# A helical minibinder against a CheC domain protein

The starting design is a 68-residue minibinder whose three helices sit against the helices and strands of a CheC domain protein from Alicyclobacillus.

Target: MEVVNQYIHSEELGVLIGLTHDLQGRLIIEGRAPVFQALGVAMYGMELADTMLESFVGEIGNMVAGNMSTRLAENGIHVEISPPTVIVGPTKLTGFVTAAKVPLHLENIGLIHVILILDESE

Starting design: NLLEEAEKILEEAFEETAEEIAEKFDKFIKKFEKEAEKLSEETKFKIFLLIAFIAFMTAAKKLKEKKQ

A model of the two together, with the target as the first chain:
């Protein structure tokens, strides 16, 4: 896990989900297009058409955030999640103090990053 | 099994420090990378969802600890 003070989306695809209420910030899941294709094969048993890949990335964001929201609520932590925003192409995000970037190397899938940006002042 | 290990790490994330969970998480990720080929695709995906949430919990706890 890496803690950084700025975030640069250099991958082909990502999904951003806003977090409010008990936690304020943004959750990002990003990777290259072939990695998300491999994840789609793992989930659906078939390759997705290129035109469906962005929708699939959004669906991944929804599933992660939904599972997270449910489990947090079971433990008394209430977080509101936004609809997912799909990020295509290189992007730079600023205006935050702290982000944590976690690389996930998944065999037969590839590299995916999970990034949490929490609003805080130091 | 790996799925049960991931669930346990997630449950512990609510009680342990960010440093303690990050260490367990890093070790689990390396183990998952080595052993994933033995798992069904459905199980790999379930573990991926748990991994993403554990990463979230670890980062959130680190932020909370800095405010103390």
């Amino acid at each position: 896990m890496e803690v950084v003070n700025q975030y640069i989306h250099s991958e082909e695809l990502g999904v951003l989900i806003g977090l409010t209420h008990d936690l304020q910030g943004r959750l990002i899941i990003e990777g290259r297009a072939p990695v998300f294709q491999a994840l789609g094969v793992a989930m659906y048993g078939m390759e997705l058409a290129d035109t469906m890949l962005e929708s699939f990335v959004g669906e991944i964001g929804n599933m992660v955030a939904g599972n997270m929201s449910t489990r947090l609520a079971e433990n008394g932590i209430h977080v509101e999640i936004s609809p997912p925003t799909v990020i295509v192409g290189p992007t730079k995000l600023t205006g935050f103090v702290t982000a944590a970037k976690v690389p996930l190397h998944l065999e037969n899938i590839g590299l995916i990053h999970v990034i949490l940006i929490l609003d805080e002042s130091e | 099994n790996l799925l049960e290990e991931a669930e346990k790490i997630l449950e512990e994330a609510f009680e342990e420090t960010a440093e303690e969970i990050a260490e367990k998480f890093d070790k689990f990720i390396k183990k998952f990378e080595k052993e994933a080929e033995k798992l069904s695709e459905e199980t790999k995906f379930k573990i991926f969802l748990l991994i993403a949430f554990i990463a979230f919990m670890t980062a959130a706890k680190k932020l909370k600890e800095k405010k103390q």

Binder helix 3 supplies most of the interface, laying F45, F48, F53 and F56 on a largely hydrophobic surface. Helix 1 meets target R71, L72 and N75, while helix 2 touches target L104.

All structures and outcomes are computed rather than measured, with each effect taken from a comparison of predicted interfaces. Every mutant is made from, and judged against, the best design so far, called the parent.

## 1. L63->V

Q: What happens when L63->V shortens a side chain near the end of binder helix 3?

A: The mutant ranks worse than the parent. Leucine rests against target L118, whereas the valine mutant cannot be placed on the target with confidence. The shorter, branched side chain may fit this strand less well.

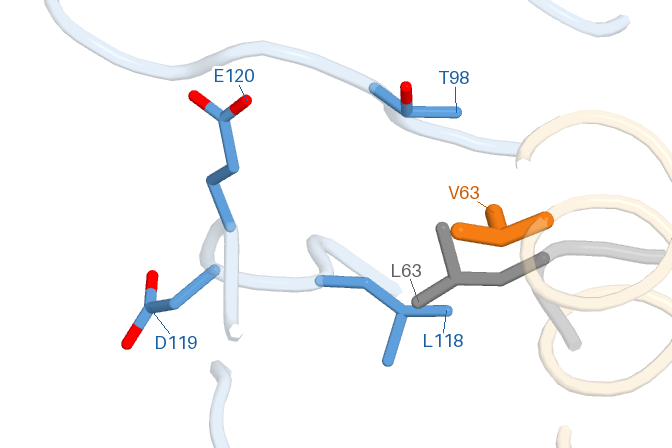
L63->V beside target T98, L118, D119 and E120, with the old side chain gray, the new one orange and target residues blue. Throughout, dashed lines are the polar contacts of just the one model drawn; the text counts only contacts that most of the models share.

## 2. L63->R

Q: How does a long, charged replacement, L63->R, fare at the same position?

A: It scores below the parent. No reliable arrangement of the complex emerges, but a charged group is plausibly a poor substitute for leucine beside the nonpolar target L118.

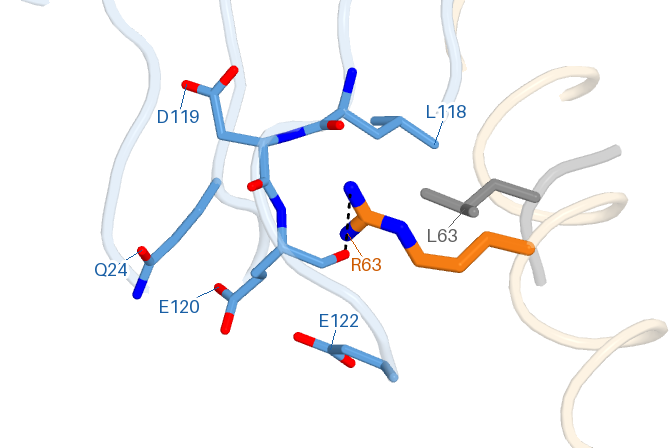
L63->R with target Q24, L118, D119, E120 and E122.

## 3. A55->Y

Q: What does A55->Y do in the middle of binder helix 3?

A: This mutant ranks worse. Alanine lies against target V102 and V114, and with tyrosine the binder's placement becomes uncertain. The helix probably runs too close to these strands to admit a ring.

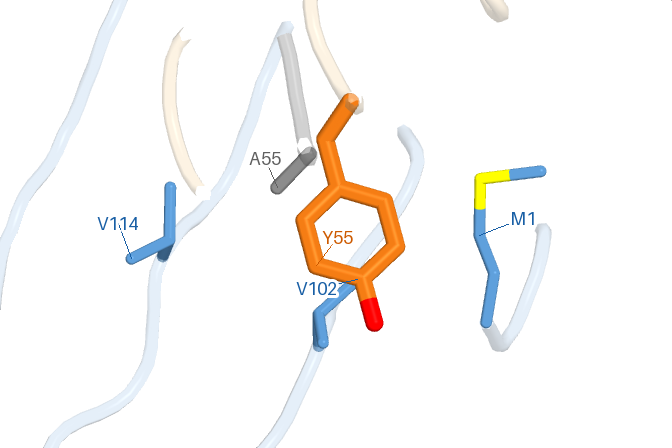
A55->Y with target M1, V102 and V114.

## 4. E33->L

Q: How does E33->L, which removes a charge from binder helix 2, compare?

A: It scores below the parent. Glutamate only grazes target H105 and E107, and the mutant has no dependable modelled position. The contacts leave the drop unexplained, though this polar edge may prefer a polar partner.

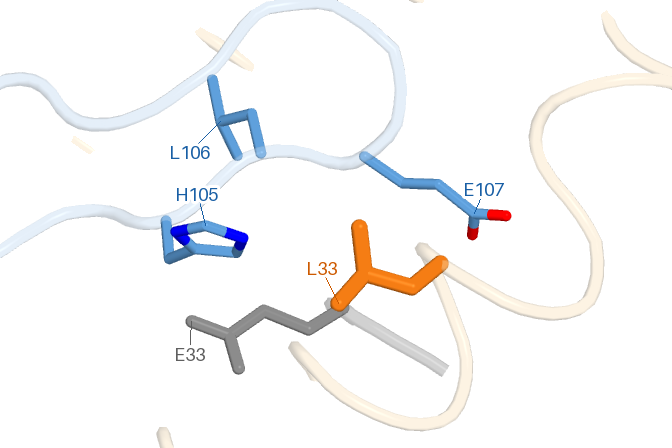
E33->L with target H105, L106 and E107.

## 5. K66->L

Q: What follows from K66->L at the end of binder helix 3?

A: The mutant ranks far better and becomes the parent. Lysine has no steady partner, while leucine packs against target V3, probably extending the hydrophobic interface. Elsewhere, hydrogen bonds appear from binder E37 to target N108 and from binder K67 to the backbone of target D119.

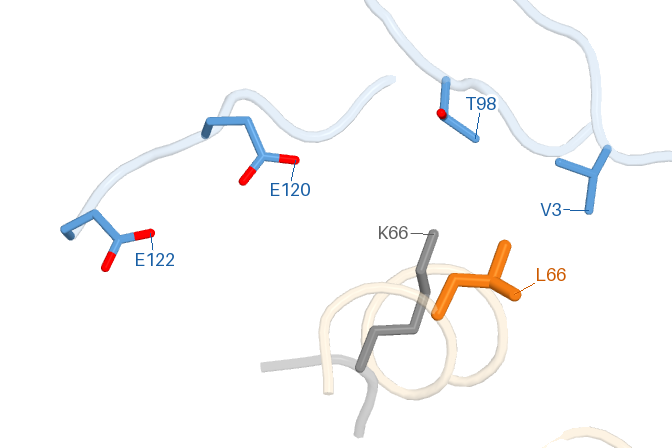
K66->L with target V3, T98, E120 and E122.

## 6. E33->D

Q: What if E33->D keeps the charge on helix 2 but shortens the side chain?

A: It scores far above the parent and is carried forward. Both acids touch target L106 and E107, close to the latter's negative charge, but aspartate adds a hydrogen bond to the E107 backbone. Its shorter reach seems to suit this loop. Binder E41 also gains packing with target M43 and a hydrogen bond to the target G45 backbone, while binder E37 loses its bond to target N108.

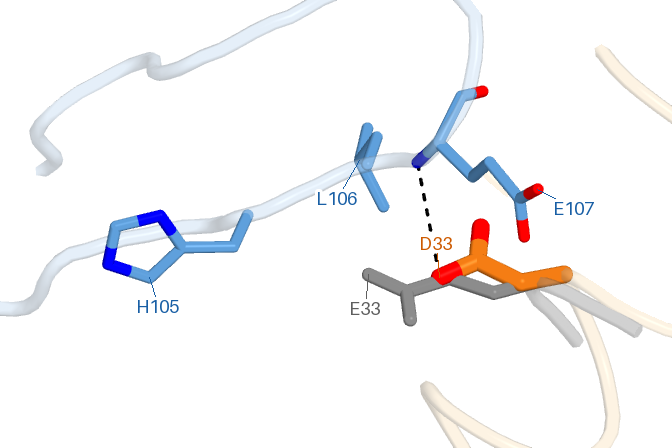
E33->D with target H105, L106 and E107.

## 7. A59->I and L63->A

Q: What comes of shifting bulk along helix 3 with A59->I and L63->A?

A: The pair ranks far worse. In the parent, binder A59 meets target L116, and binder L63 now nestles among target T98, A99, A100, L116 and L118. The mutant yields no trustworthy placement. Crowding at 59 or a cavity at 63 could be responsible, and this mutant cannot separate them.

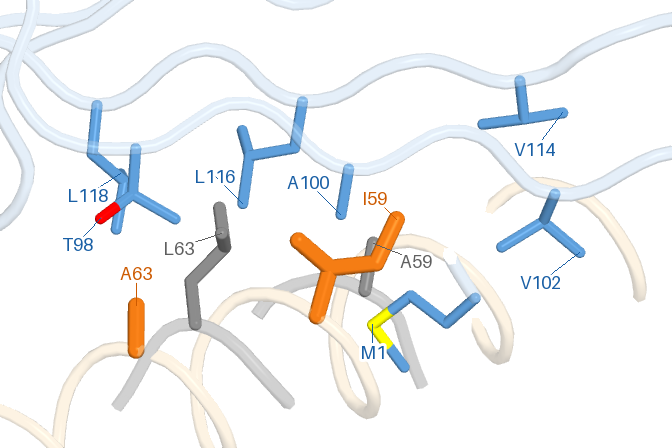
A59->I and L63->A with target residues including T98, A100, L116 and L118.

## 8. D33->R

Q: Binder D33 lies near the like charge of target E107, so what does D33->R do?

A: The mutant scores far below the parent. Arginine still touches target E107, but its backbone hydrogen bond goes to target H105 instead. Binder positions 29 and 33 both lose target L106, binder E41 loses target M43 and G45, and binder E37 ends up near the charge of target E107. Fit to the loop appears to matter more than opposite charges.

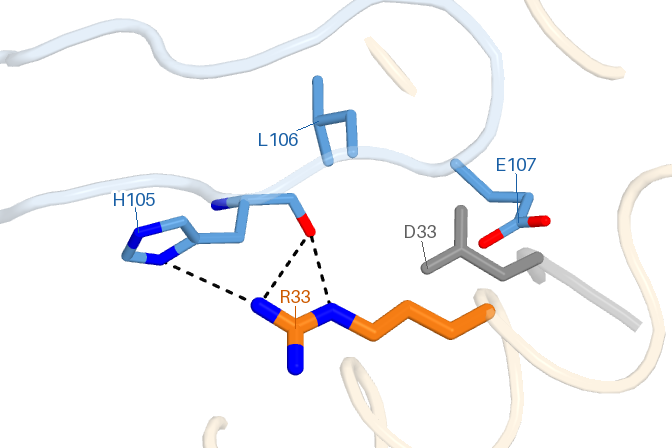
D33->R with target H105, L106 and E107.

## 9. F53->Q and K67->N

Q: How do F53->Q and K67->N fare together on binder helix 3?

A: They rank better, and both pass into the parent. Phenylalanine packs against target M68, R71 and L72. Glutamine keeps M68, adds target N67 and hydrogen-bonds to R71, which may suit this partly polar rim. The binder's new N67 gives up the bond to target D119.

Elsewhere, binder F14 gains target R71, binder F45 gains target L39, and binder D33 loses target L106. Binder E41 trades target M43 and G45 for A42. Neither replacement can take the credit alone.

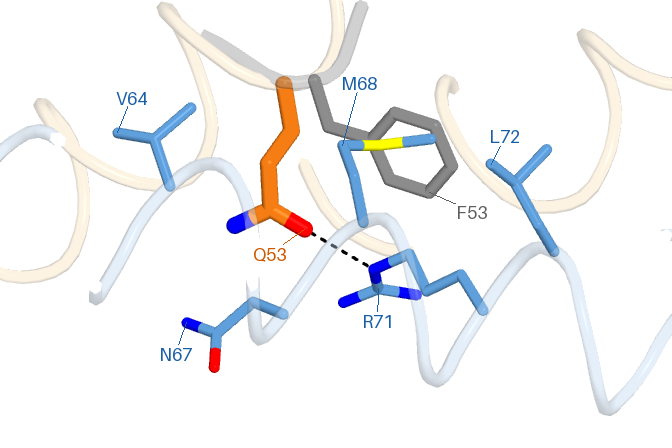
F53->Q with target V64, N67, M68, R71 and L72.

## 10. A52->G

Q: What is the effect of removing a methyl group from helix 3 with A52->G?

A: The ranking is about the same, and the parent stays. Alanine sits against target V64, while glycine only brushes target V64 and V114, and binder F45 loses target L39. These small packing losses seem tolerable.

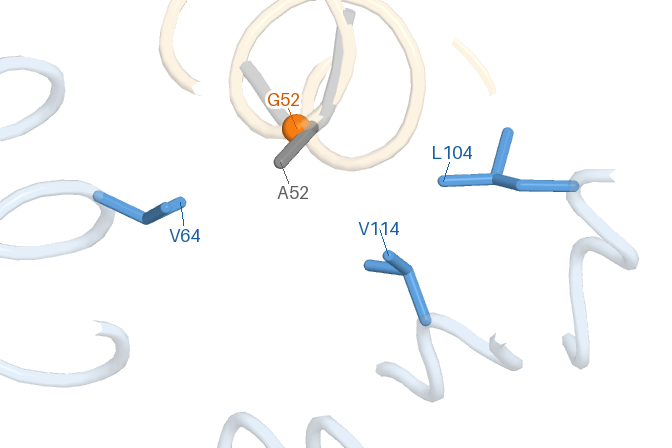
A52->G with target V64, L104 and V114.

## 11. E7->S

Q: Where does E7->S, on binder helix 1, place the design?

A: Roughly level with the parent, which is retained. Glutamate forms a salt bridge with target R71, and serine hardly reaches it. The bridge may add little because water competes for both charges.

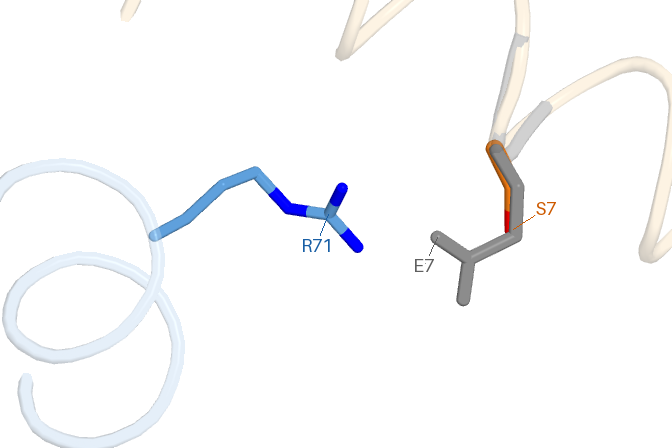
E7->S with target R71.

## 12. E41->P

Q: What happens when E41->P puts proline at the start of binder helix 3?

A: The mutant scores about even with the parent and is not kept. Both residues pack against target A42. Proline is often tolerated in a helix's first turn, which may apply here.

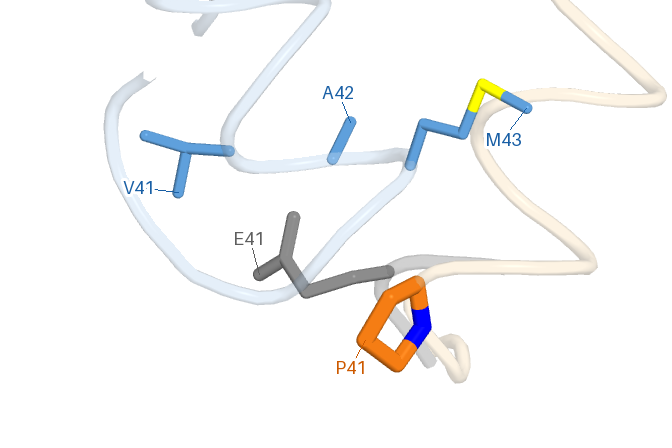
E41->P with target V41, A42 and M43.

## 13. L63->W

Q: How does an aromatic replacement, L63->W, compare with leucine?

A: It ranks worse. Tryptophan hydrogen-bonds to the backbone of target L118 and lies against L118 and E120, but gives up target T98, A99, A100 and L116. The ring seems too large for the spot that leucine fills.

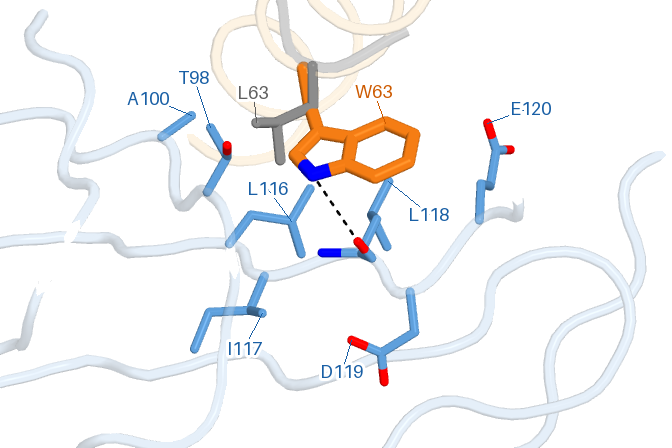
L63->W with target residues including T98, A100, L116, L118 and E120.

## 14. E7->L

Q: What does the nonpolar replacement E7->L do on helix 1?

A: The ranking hardly moves, so the parent stands. Leucine, like serine, exchanges the salt bridge for a glancing contact with target R71, again suggesting that the bridge is dispensable.

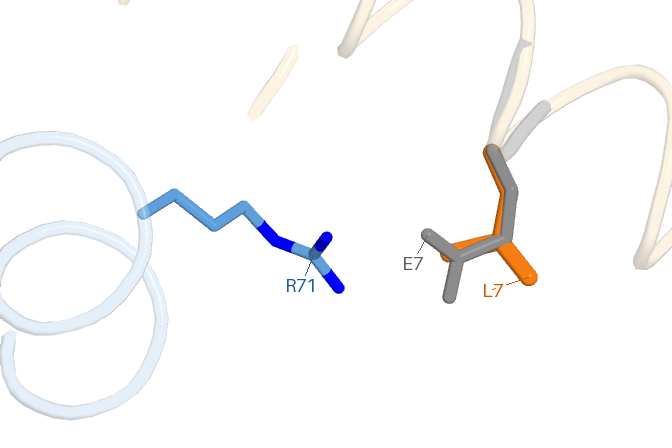
E7->L with target R71.

## 15. Q53->V

Q: How does the design respond to Q53->V on helix 3?

A: The mutant scores below the parent. Valine keeps the packing with target N67 and M68 but cannot hydrogen-bond to target R71. Binder F56 also loses target L19, L23 and L27. Glutamine may therefore both supply a polar contact and help seat the nearby ring.

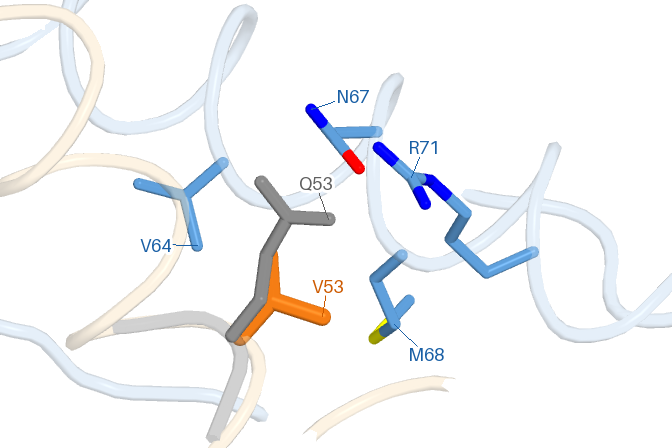
Q53->V with target V64, N67, M68 and R71.

## 16. D33->N and F56->W

Q: What results from combining D33->N on binder helix 2 with F56->W on helix 3?

A: The mutant roughly ties with the parent, and neither replacement is kept. Asparagine retains the bond to the target E107 backbone without the like charge, adds one to the target H105 backbone and touches target L106. Tryptophan keeps target L19, L27, M68 and L116, exchanging L23 and L72 for A65.

Binder A36, F48 and I51 gain target E107, I60 and L106, respectively. The replacements could each be neutral or could offset one another.

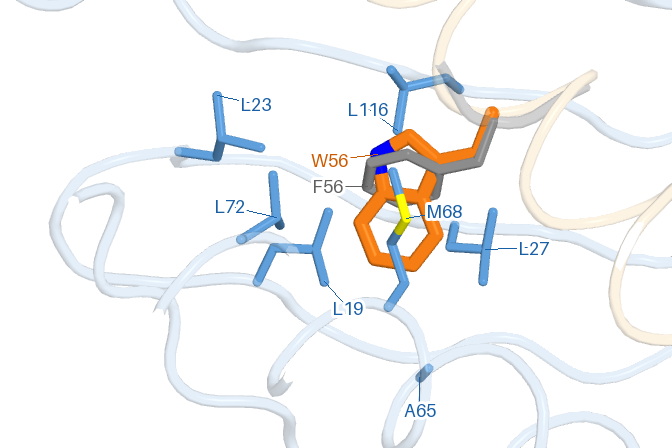
F56->W with target L19, L23, L27, A65, M68, L72 and L116.

## 17. L66->M

Q: What does L66->M change at the end of helix 3?

A: The mutant scores about the same, and leucine stays. Either side chain packs against target V3, suggesting that this site accepts more than one hydrophobic shape.

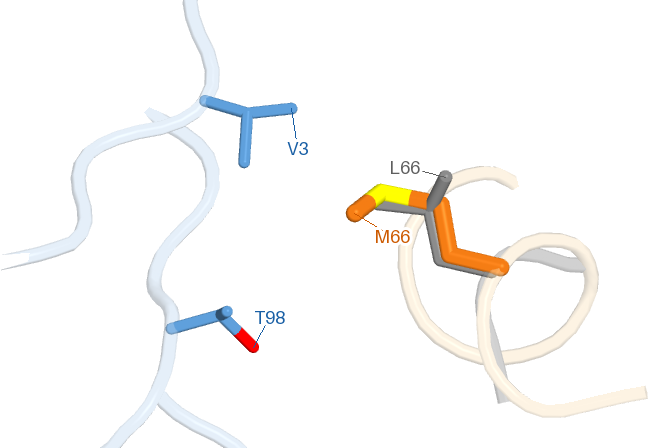
L66->M with target V3 and T98.

## 18. K8->E and E37->D

Q: How do K8->E on helix 1 and E37->D on helix 2 fare together?

A: They rank about level with the parent, which remains in place. Binder position 8 has no lasting target contact with either residue, and position 37 goes from none to a faint touch on target N108. Both appear peripheral.

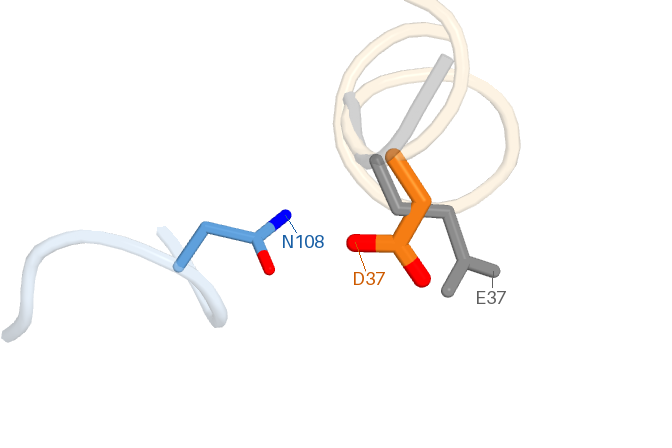
E37->D with target N108.

## The final design

The best design overall is mutant 9, which carries E33->D, F53->Q, K66->L and K67->N. It ranks far better than the start, and its interface is predicted with confidence.

Final design: NLLEEAEKILEEAFEETAEEIAEKFDKFIKKFDKEAEKLSEETKFKIFLLIAQIAFMTAAKKLKELNQ

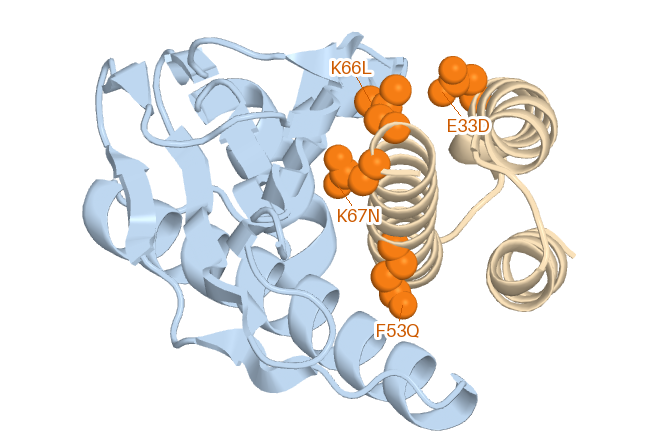
The whole final complex, with the target pale blue, the binder pale orange and side chains that differ from the start as orange spheres.

## What this target wants from a binder

The predictions favor a long hydrophobic face on binder helix 3. Binder F45, F48 and F56 make broad contacts there, although none is tested alone. Leucine is preferred at binder 63, against the target patch around A100, L116 and L118. Leucine or methionine at binder 66 extends the face to target V3. Alanine suits binder 55, and possibly 59, where the helix runs close to the target's strands.

At the edges, the predictions favor polar side chains of suitable length: aspartate at binder 33, or perhaps asparagine, to meet the target E107 backbone, and glutamine at binder 53 to meet target R71. Binder positions 7, 8, 37, 41 and 52 tolerate the replacements tried.

For predicted binding, the things to avoid are a large ring at binder 55, leucine or arginine at 33, valine at 53, and a smaller, bulkier or charged side chain in place of leucine at 63.